Mutational analysis of a nanobody against a bacterial SRPBCC family protein

The site on this bacterial SRPBCC family protein posed a problem of mixed chemistry. Its helices and loops placed acidic side chains close to nonpolar rings and exposed backbone, so a binder had to cover hydrophobic surface while accommodating nearby charges and hydrogen-bonding groups. All complexes described here were computer models, and all binding outcomes were predicted from them rather than measured.

Target sequence: MIEVSVSVNIARPAEEVWSILGGFDFLPRWVGAIASSRLEDGGRLRRLETVDGEIVVERLLEFSESERQYSYALLESPFPVSEYVGQVAVHDEGAGKSRAVWSSRFRCQGVDALDIAADFEGFYHAGLERLKALVEGQ

Starting nanobody (VHH) sequence: EVQLVESGGGLVQPGGSLRLSCTASGMFIFLVPAGWYRQAPGNQRELAATIDPNSVINYADSVKGRFTISRDKNTVYLQMNSLKPEDTAVYYCHLGRSRGGPGVEDYWGQGTQVTVSS

Predicted starting complex, target first:
């Protein structure tokens, strides 16, 4: 089982960061590779289209407004992974500061585990940095 | 094992067009920075165009407005229009890993020759 976790410090209150990060349908706002998101199945699924035309379908697993976190499963993707569970969270660090976390666990097939872990880490970091830029003042 | 297979090079007249493609296996272009670099004889390899996981695109000033980078289904394309003799070079596909050091985590294609001459 591969585990990946990336975090970024943000100079804004957790509630402001969560207002973007915590929207299950908001991925296109802060992840530049995602062109669109559509909620399905009463909001339990998000159907994502990437800017290069790939489809990714994810199912919401747990959502906690009070803990400012949610987890999701990957149902359909071009990635060679299985048993994927992702999570996003925002932690209050006090003094108007917060820390956003994007993490996952999964198995992989046909690729080197360290290589694909590094690829996902880079992807999560790029997304969180964009979220930081968006929230801190555009 | 990561492999990058380039195609689309050739000989064209000034003002012509070529479309380069680079198909990856063993790696997913969507997850990593991808790009096209070029090397003319006697010169260092230089950036022509890049696209990152956030879909941020960068062009060298010398090709801006004439070249377009895109990706689709694990393939990176470089559409080259209004070609000039100065564009003559070997063009290399590149994929990077954000955590790798230089030369260790960089993946390069074999190169495809583009020659612009009358």
């Amino acid at each position: 089982m591969i585990e990946v976790s990336v975090s970024v410090n943000i100079a804004r209150p957790a509630e402001e960061v969560w207002s973007i990060l915590g929207g299950f349908d908001f991925l296109p706002r802060w992840v530049g590779a995602i062109a669109s998101s559509r909620l399905e199945d009463g909001g339990r699924l998000r159907r994502l289209e990437t800017v290069d035309g790939e489809i990714v379908v994810e199912r919401l697993l747990e959502f906690s407004e009070s803990e400012r976190q949610y987890s999701y499963a990957l149902l359909e993707s071009p990635f060679p992974v299985s048993e994927y569970v992702g999570q996003v969270a925002v932690h209050d660090e006090g003094a108007g500061k917060s820390r956003a976390v994007w993490s996952s666990r999964f198995r992989c097939q046909g690729v080197d585990a360290l290589d694909i872990a590094a690829d996902f880490e880079g992807f999560y970091h790029a997304g969180l940095e964009r979220l930081k830029a968006l929230v801190e003042g555009q | 094992e990561v492999q990058l297979v380039e195609s689309g090079g050739g000989l064209v007249q000034p003002g012509g067009s070529l479309r380069l493609s680079c198909t990856a296996s063993g790696m997913f272009i969507f997850l990593v920075p991808a790009g096209w670099y070029r090397q003319a004889p006697g010169n260092q390899r230089e950036l022509a165009a890049t696209i990152d996981p956030n879909s941020v695109i960068n062009y060298a000033d010398s090709v801006k407005g004439r070249f377009t980078i895109s990706r689709d289904k694990n393939t990176v394309y470089l559409q080259m229009n209004s070609l000039k003799p100065e564009d003559t070079a070997v063009y290399y596909c590149h994929l990077g890993r954000s955590r790798g050091g230089p030369g260790v985590e960089d993946y390069w294609g074999q190169g495809t020759q583009v020659t612009v001459s009358s």

Residues were numbered sequentially along each chain, without an antibody numbering scheme. In the starting model, the binder's CDR1 lay against target P78, F79 and P80 and reached the helix bearing D119, F120 and F123. CDR2 approached target G32 and A126, and CDR3 ran alongside target D115, A118, D119 and E121. Each variant was made from the current lead, initially the starting design, and compared with it.

(1) The binder bearing F28→T was predicted to engage the target less tightly than the starting design. In CDR1, the F28 ring had rested against target P78, F79 and P80, a nonpolar loop patch. The threonine variant could not be placed reliably on the target, so its contacts were unknown. A small, hydroxyl-bearing side chain was probably a poor partner for those rings, and F28 was retained.

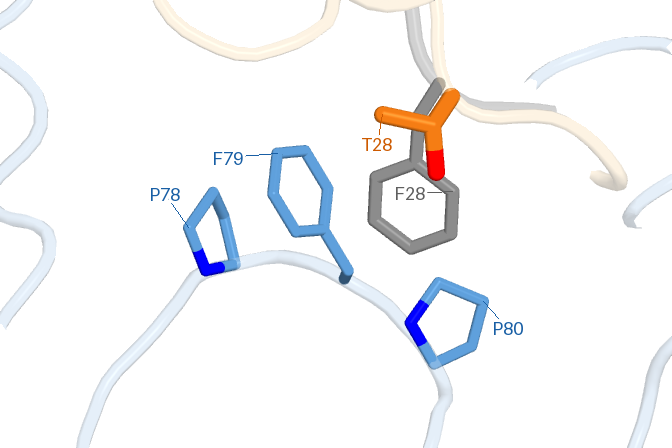
Binder mutation F28→T beside target P78, F79 and P80, with the old side chain in gray, the new one in orange and target residues in blue. Dashes in these pictures mark polar contacts in a single prediction; the discussion ignores those that don't recur across predictions.

(2) For R97→T, the predicted outcome was, in a word, worse. R97, in CDR3, had formed salt bridges with target D115 and D119, and had also lain against D115 and hydrogen-bonded to its backbone. The variant yielded no dependable binding arrangement. Threonine has neither the reach nor the positive charge to pair with these aspartates, which plausibly accounted for the loss. The mutation was dropped.

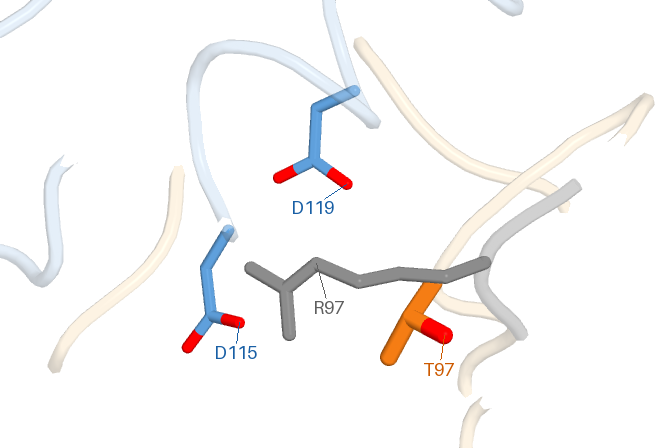
Binder mutation R97→T near target D115 and D119, with the variant laid onto the earlier design's pose.

(3) Modeling marked S98→I as a probable impairment of binding. The CDR3 serine had only grazed target A118, and with isoleucine the binder's position became uncertain. So light a contact did not explain the result, although a bulky, branched side chain may have been hard to fit beside the target helix. S98 was kept.

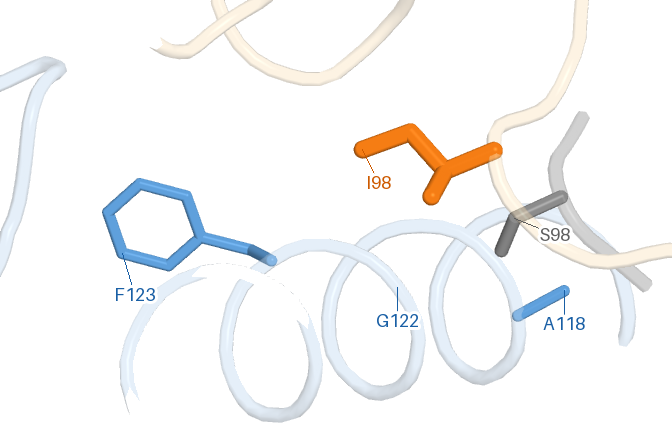
Binder mutation S98→I with target A118, G122 and F123.

(4) The G26→S variant was expected to bind less tightly than the current lead. G26, in CDR1, had made only marginal contact with target V111, and the serine variant gave no trustworthy model of the complex. Glycine permits backbone angles that other residues disfavor, so the mutation may have altered the loop's shape, but the contacts offered no direct explanation. It was not carried forward.

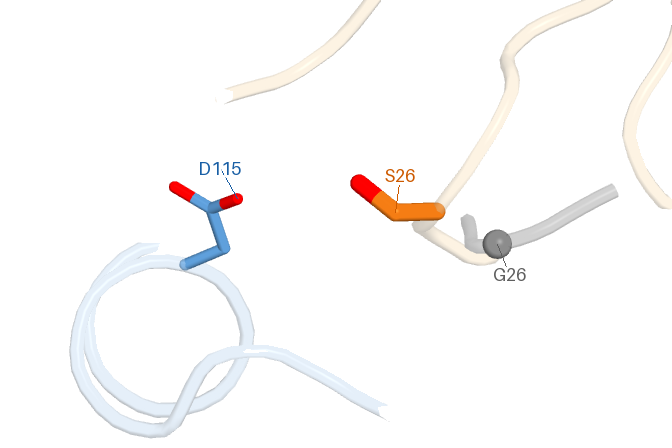
Binder mutation G26→S with target D115.

(5) The prediction for S55→A was far better binding. The CDR2 serine had brushed target G32, A33 and V51, whereas alanine settled against V51. Elsewhere, binder E105 no longer sat close to the like-charged target D115. Removing the hydroxyl probably suited this nonpolar spot, where a polar group would shed water for little return, and relief of the charge repulsion may have contributed. This variant became the current lead.

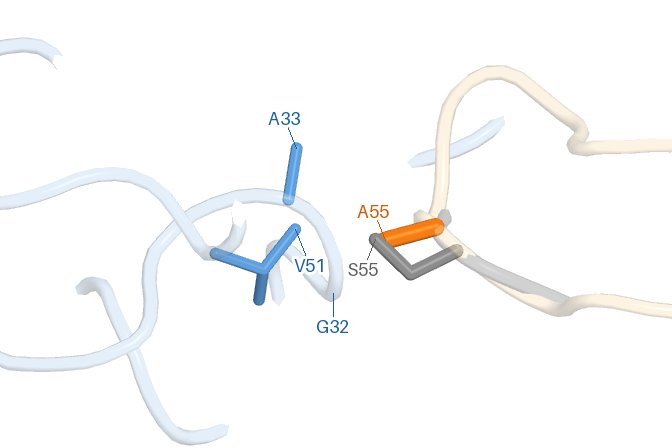
Binder mutation S55→A with target G32, A33 and V51.

(6) R97→Y registered as a probable, and large, impairment of binding. In the current lead, the CDR3 arginine still lay against target D115 and paired with the charges of D115 and D119. With tyrosine, no reliable placement of the binder emerged. Tyrosine is large and can donate a hydrogen bond, but like threonine it is uncharged, suggesting that bulk and polarity could not replace a cation here. R97 stayed.

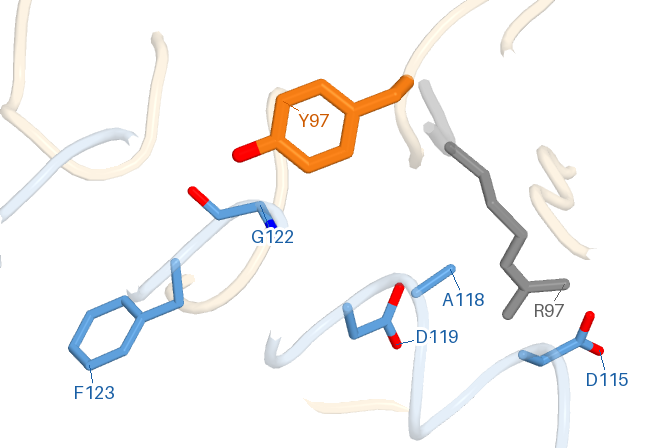
Binder mutation R97→Y with target D115, A118, D119, G122 and F123.

(7) With N54→D, the binder was predicted to hold the target less tightly than the current lead did. N54, in CDR2, had touched target G32 and A126 and hydrogen-bonded to the backbone of each. Aspartate remained against G32, but bonded to the backbone of target A33 instead and lost A126. An asparagine amide can donate hydrogen bonds to backbone carbonyls, whereas a carboxylate can only accept them. This difference probably broke the link between the target's loop and helix, and the mutation was discarded.

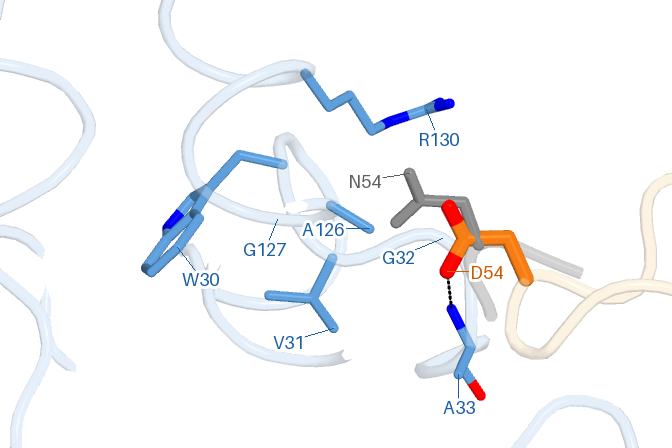
Binder mutation N54→D with target W30, V31, G32, A33, A126, G127 and R130.

(8) The computed verdict on S98→M was far worse binding. Where the CDR3 serine had skimmed target A118, methionine pressed against target G122. At the same time, binder N54 lost both its contact with target A126 and its hydrogen bond to that backbone. The new contact thus appeared to shift the binder at the expense of an existing one. Together with the isoleucine result, this suggested that position 98 had little room for a large side chain, and serine was retained.

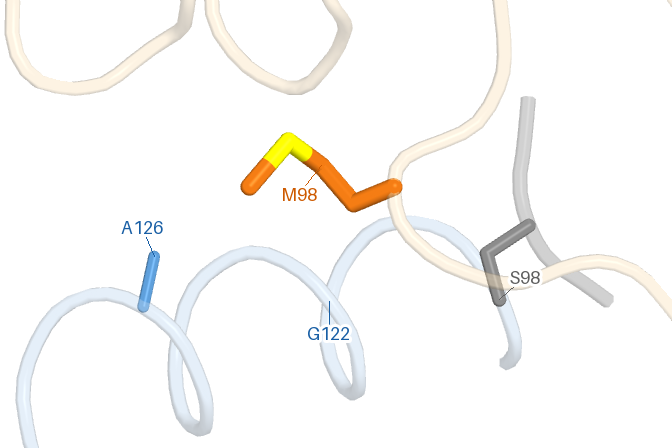
Binder mutation S98→M near target G122 and A126, with the old binder laid onto the new pose.

(9) F30→L emerged from modeling as a probable improvement. In the current lead, this CDR1 phenylalanine had contacted target D52 and F79. Leucine kept D52 and exchanged F79 for target E54. Trading an aromatic neighbor for an acidic one did not obviously explain a gain, though the smaller, more flexible side chain may have fitted better along the carbon portions of the acidic residues. The mutation joined S55→A in the current lead.

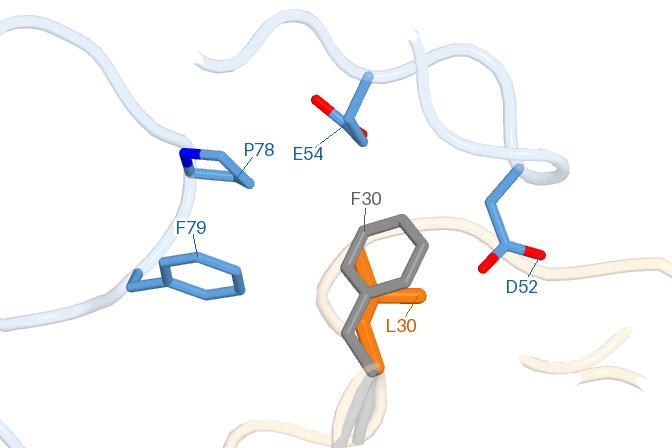
Binder mutation F30→L with target D52, E54, P78 and F79.

(10) The binder carrying P102→G was predicted to engage the target more tightly than the current lead. Neither proline nor glycine at this CDR3 position made a persistent contact with the target. However, binder R99 gained a hydrogen bond to the backbone of target L114. The benefit was therefore probably indirect: removing the proline ring may have freed the loop to position R99 more favorably. The mutation was carried forward alongside F30→L and S55→A.

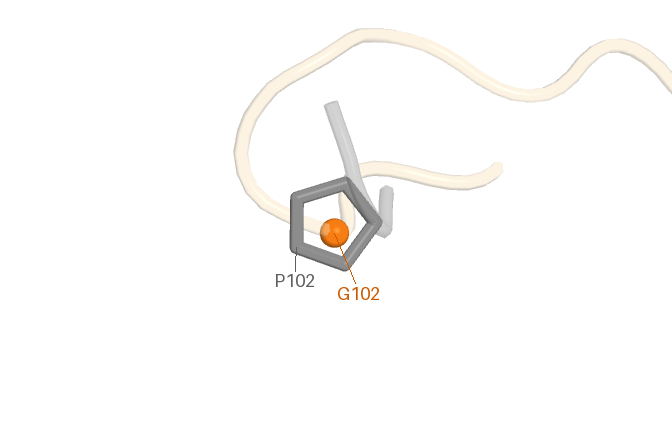
Binder mutation P102→G, with no target residue close enough to be drawn.

(11) P53→A was best summarized as neutral for predicted binding. The CDR2 proline had lightly touched target A33, F123 and A126, and alanine kept only a faint contact with A126. These peripheral contacts, and the proline's rigidity, seemed to contribute little. With no advantage to the change, the current lead kept P53.

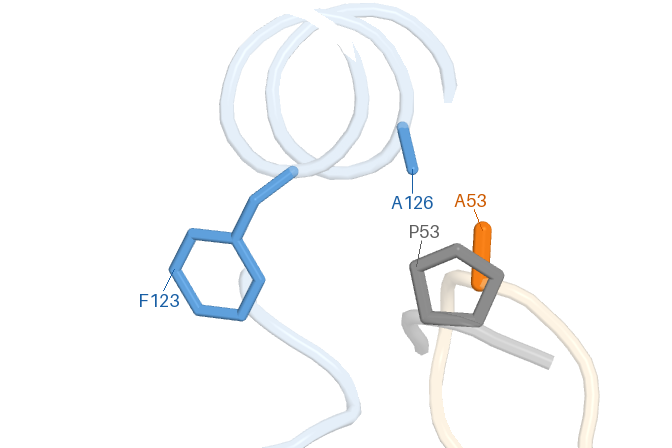
Binder mutation P53→A with target F123 and A126.

(12) The models pointed to a probable severe impairment from R97→G. The CDR3 arginine had by then lain along target D115 and A118 while maintaining salt bridges to D115 and D119. Without that side chain, the complex could not be modeled with confidence. Threonine, tyrosine and glycine differed widely in size but all lacked positive charge, supporting the inference that pairing with the aspartates anchored CDR3. The mutation was rejected.

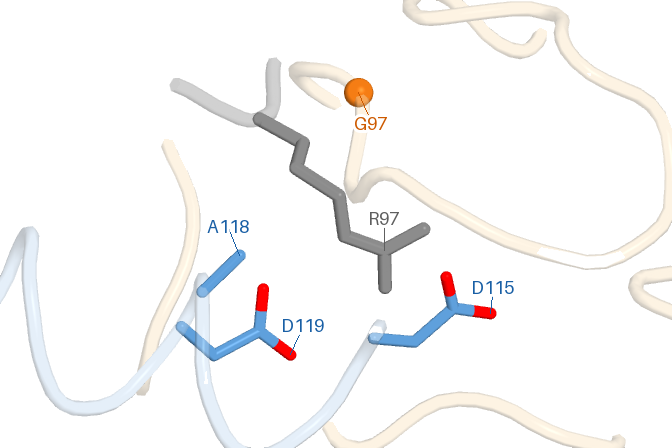
Binder mutation R97→G with target D115, A118 and D119.

(13) The F28→N variant was expected to bind far less tightly than the current lead. In place of the CDR1 ring's contact with target P78, F79 and P80, asparagine touched P80 and hydrogen-bonded to the P78 backbone. Binder L30 picked up target F79, while binder A55 lost target A33. The added hydrogen bond apparently did not repay the loss of hydrophobic coverage, in line with the threonine result. F28 was kept.

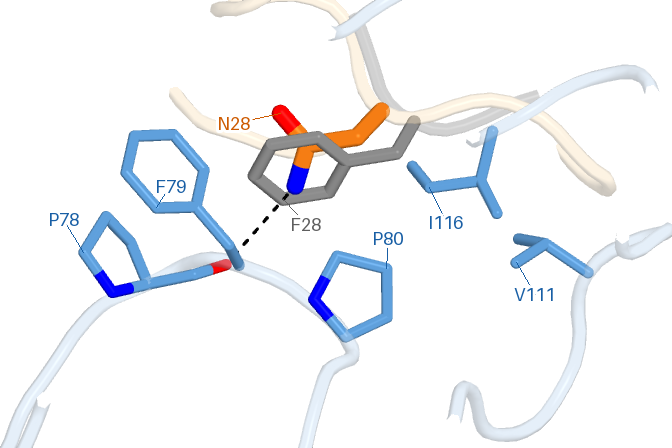
Binder mutation F28→N with target P78, F79, P80, V111 and I116.

(14) For L30→A, the prediction was much worse binding. The CDR1 leucine had rested on target D52 and E54, whereas alanine scarcely reached D52. Contacts were also lost between binder L31 and target F79, binder A55 and target A33, and binder framework residue K73 and target P78. Position 30 thus appeared to need enough bulk to seat the surrounding interface, with leucine a better fit than either phenylalanine or alanine. L30 remained.

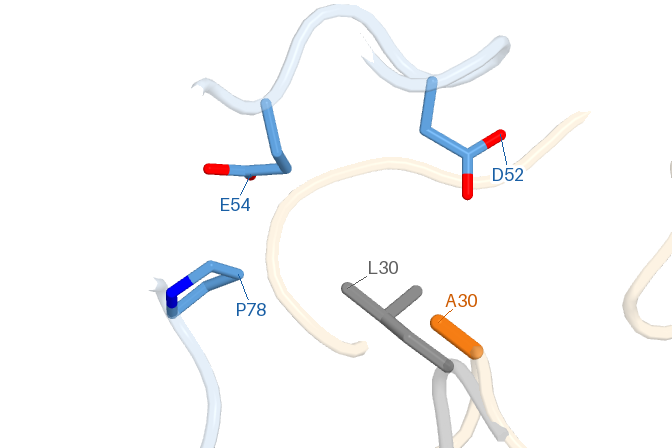
Binder mutation L30→A with target D52, E54 and P78.

(15) F28→V was modeled as probably making no difference to binding. Valine preserved the CDR1 contacts with target F79 and P80 but gave up P78, and binder A55 lost target A33. An aromatic ring therefore seemed dispensable. Valine resembles threonine in shape but has a methyl in place of the hydroxyl, which suggested that nonpolar character mattered more than size, although the two were tested in different leads. The current lead was unchanged.

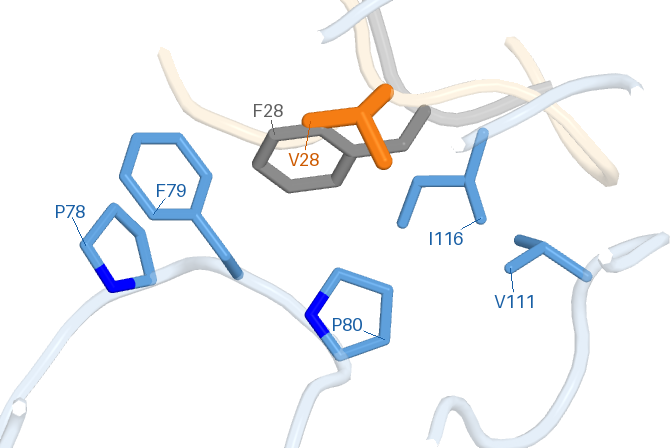
Binder mutation F28→V with target P78, F79, P80, V111 and I116.

(16) The binder bearing F28→Y was predicted to engage the target less tightly than the current lead. Tyrosine retained the CDR1 ring's contacts with target P78, F79 and P80 and added a hydrogen bond to the P78 backbone. However, binder A55 lost target A33, and binder K73 lost target P78. Accommodating the hydroxyl may have displaced the binder slightly. Every polar replacement at position 28 had fared worse, even those that formed a hydrogen bond, and phenylalanine was retained.

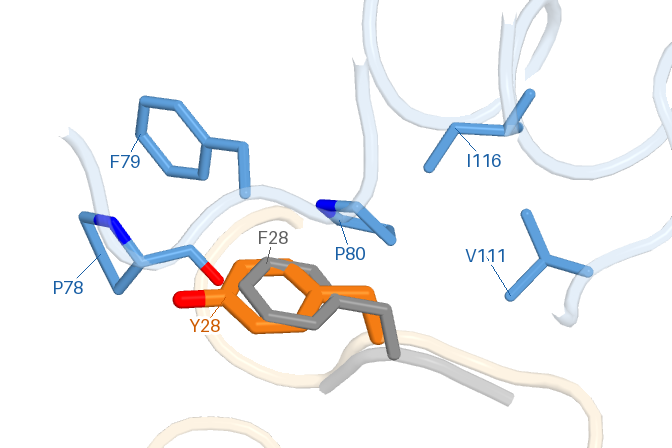
Binder mutation F28→Y with target P78, F79, P80, V111 and I116.

(17) In a word, the predicted effect of G100→S was neutral. Glycine and serine at this CDR3 position both made only glancing contact with target E121. The position seemed to lie at the edge of the interface, where a small side chain neither helped nor interfered. The mutation was not adopted.

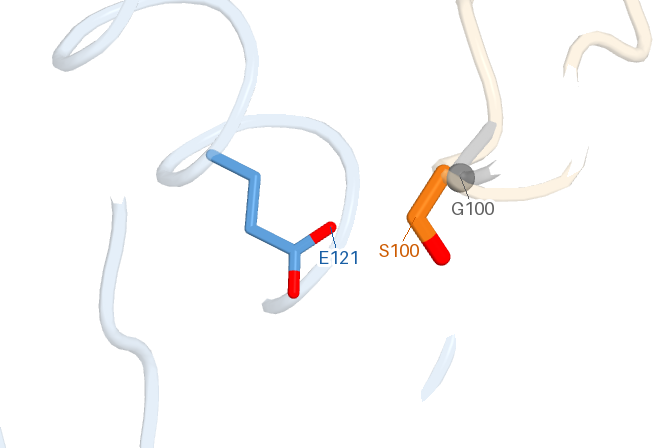
Binder mutation G100→S with target E121.

The best design overall carried F30→L + S55→A + P102→G. It was predicted to bind far better than the starting design, and its interface was modeled with confidence.

Final nanobody sequence: EVQLVESGGGLVQPGGSLRLSCTASGMFILLVPAGWYRQAPGNQRELAATIDPNAVINYADSVKGRFTISRDKNTVYLQMNSLKPEDTAVYYCHLGRSRGGGGVEDYWGQGTQVTVSS

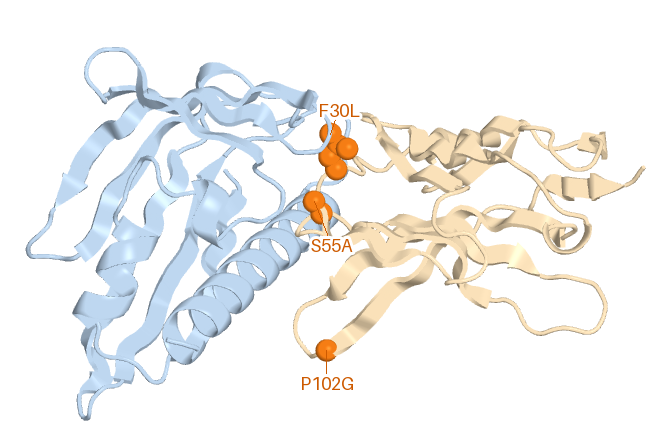
The whole final complex, with the target in pale blue, the binder in pale orange and the side chains that differ from the start as orange spheres.

Taken together, the predictions favored a binder that met each part of the site with matching chemistry. The acidic helix called for R97 to pair with target D115 and D119. The P78, F79 and P80 patch called for a wholly nonpolar side chain at binder position 28, either phenylalanine or valine. Leucine was preferred at binder position 30 against target D52 and E54, alanine at 55 against target A33 and V51, and the asparagine amide at 54 against the backbone of target G32 and A126. Glycine at binder position 102 appeared to help R99 reach the target L114 backbone. Binder L31 and V32 lay against the helix around target D119, and framework R71 paired with target D52, but their importance was not tested by mutation.

The predictions disfavored uncharged replacements at binder position 97, polar groups at 28, a carboxylate at 54, large side chains at 98, truncation to alanine at 30 and serine at 26. Alanine at 53 and serine at 100 were tolerated without benefit. In these models, a new hydrogen bond or contact was generally not worth having when it came at the cost of contacts elsewhere in the interface.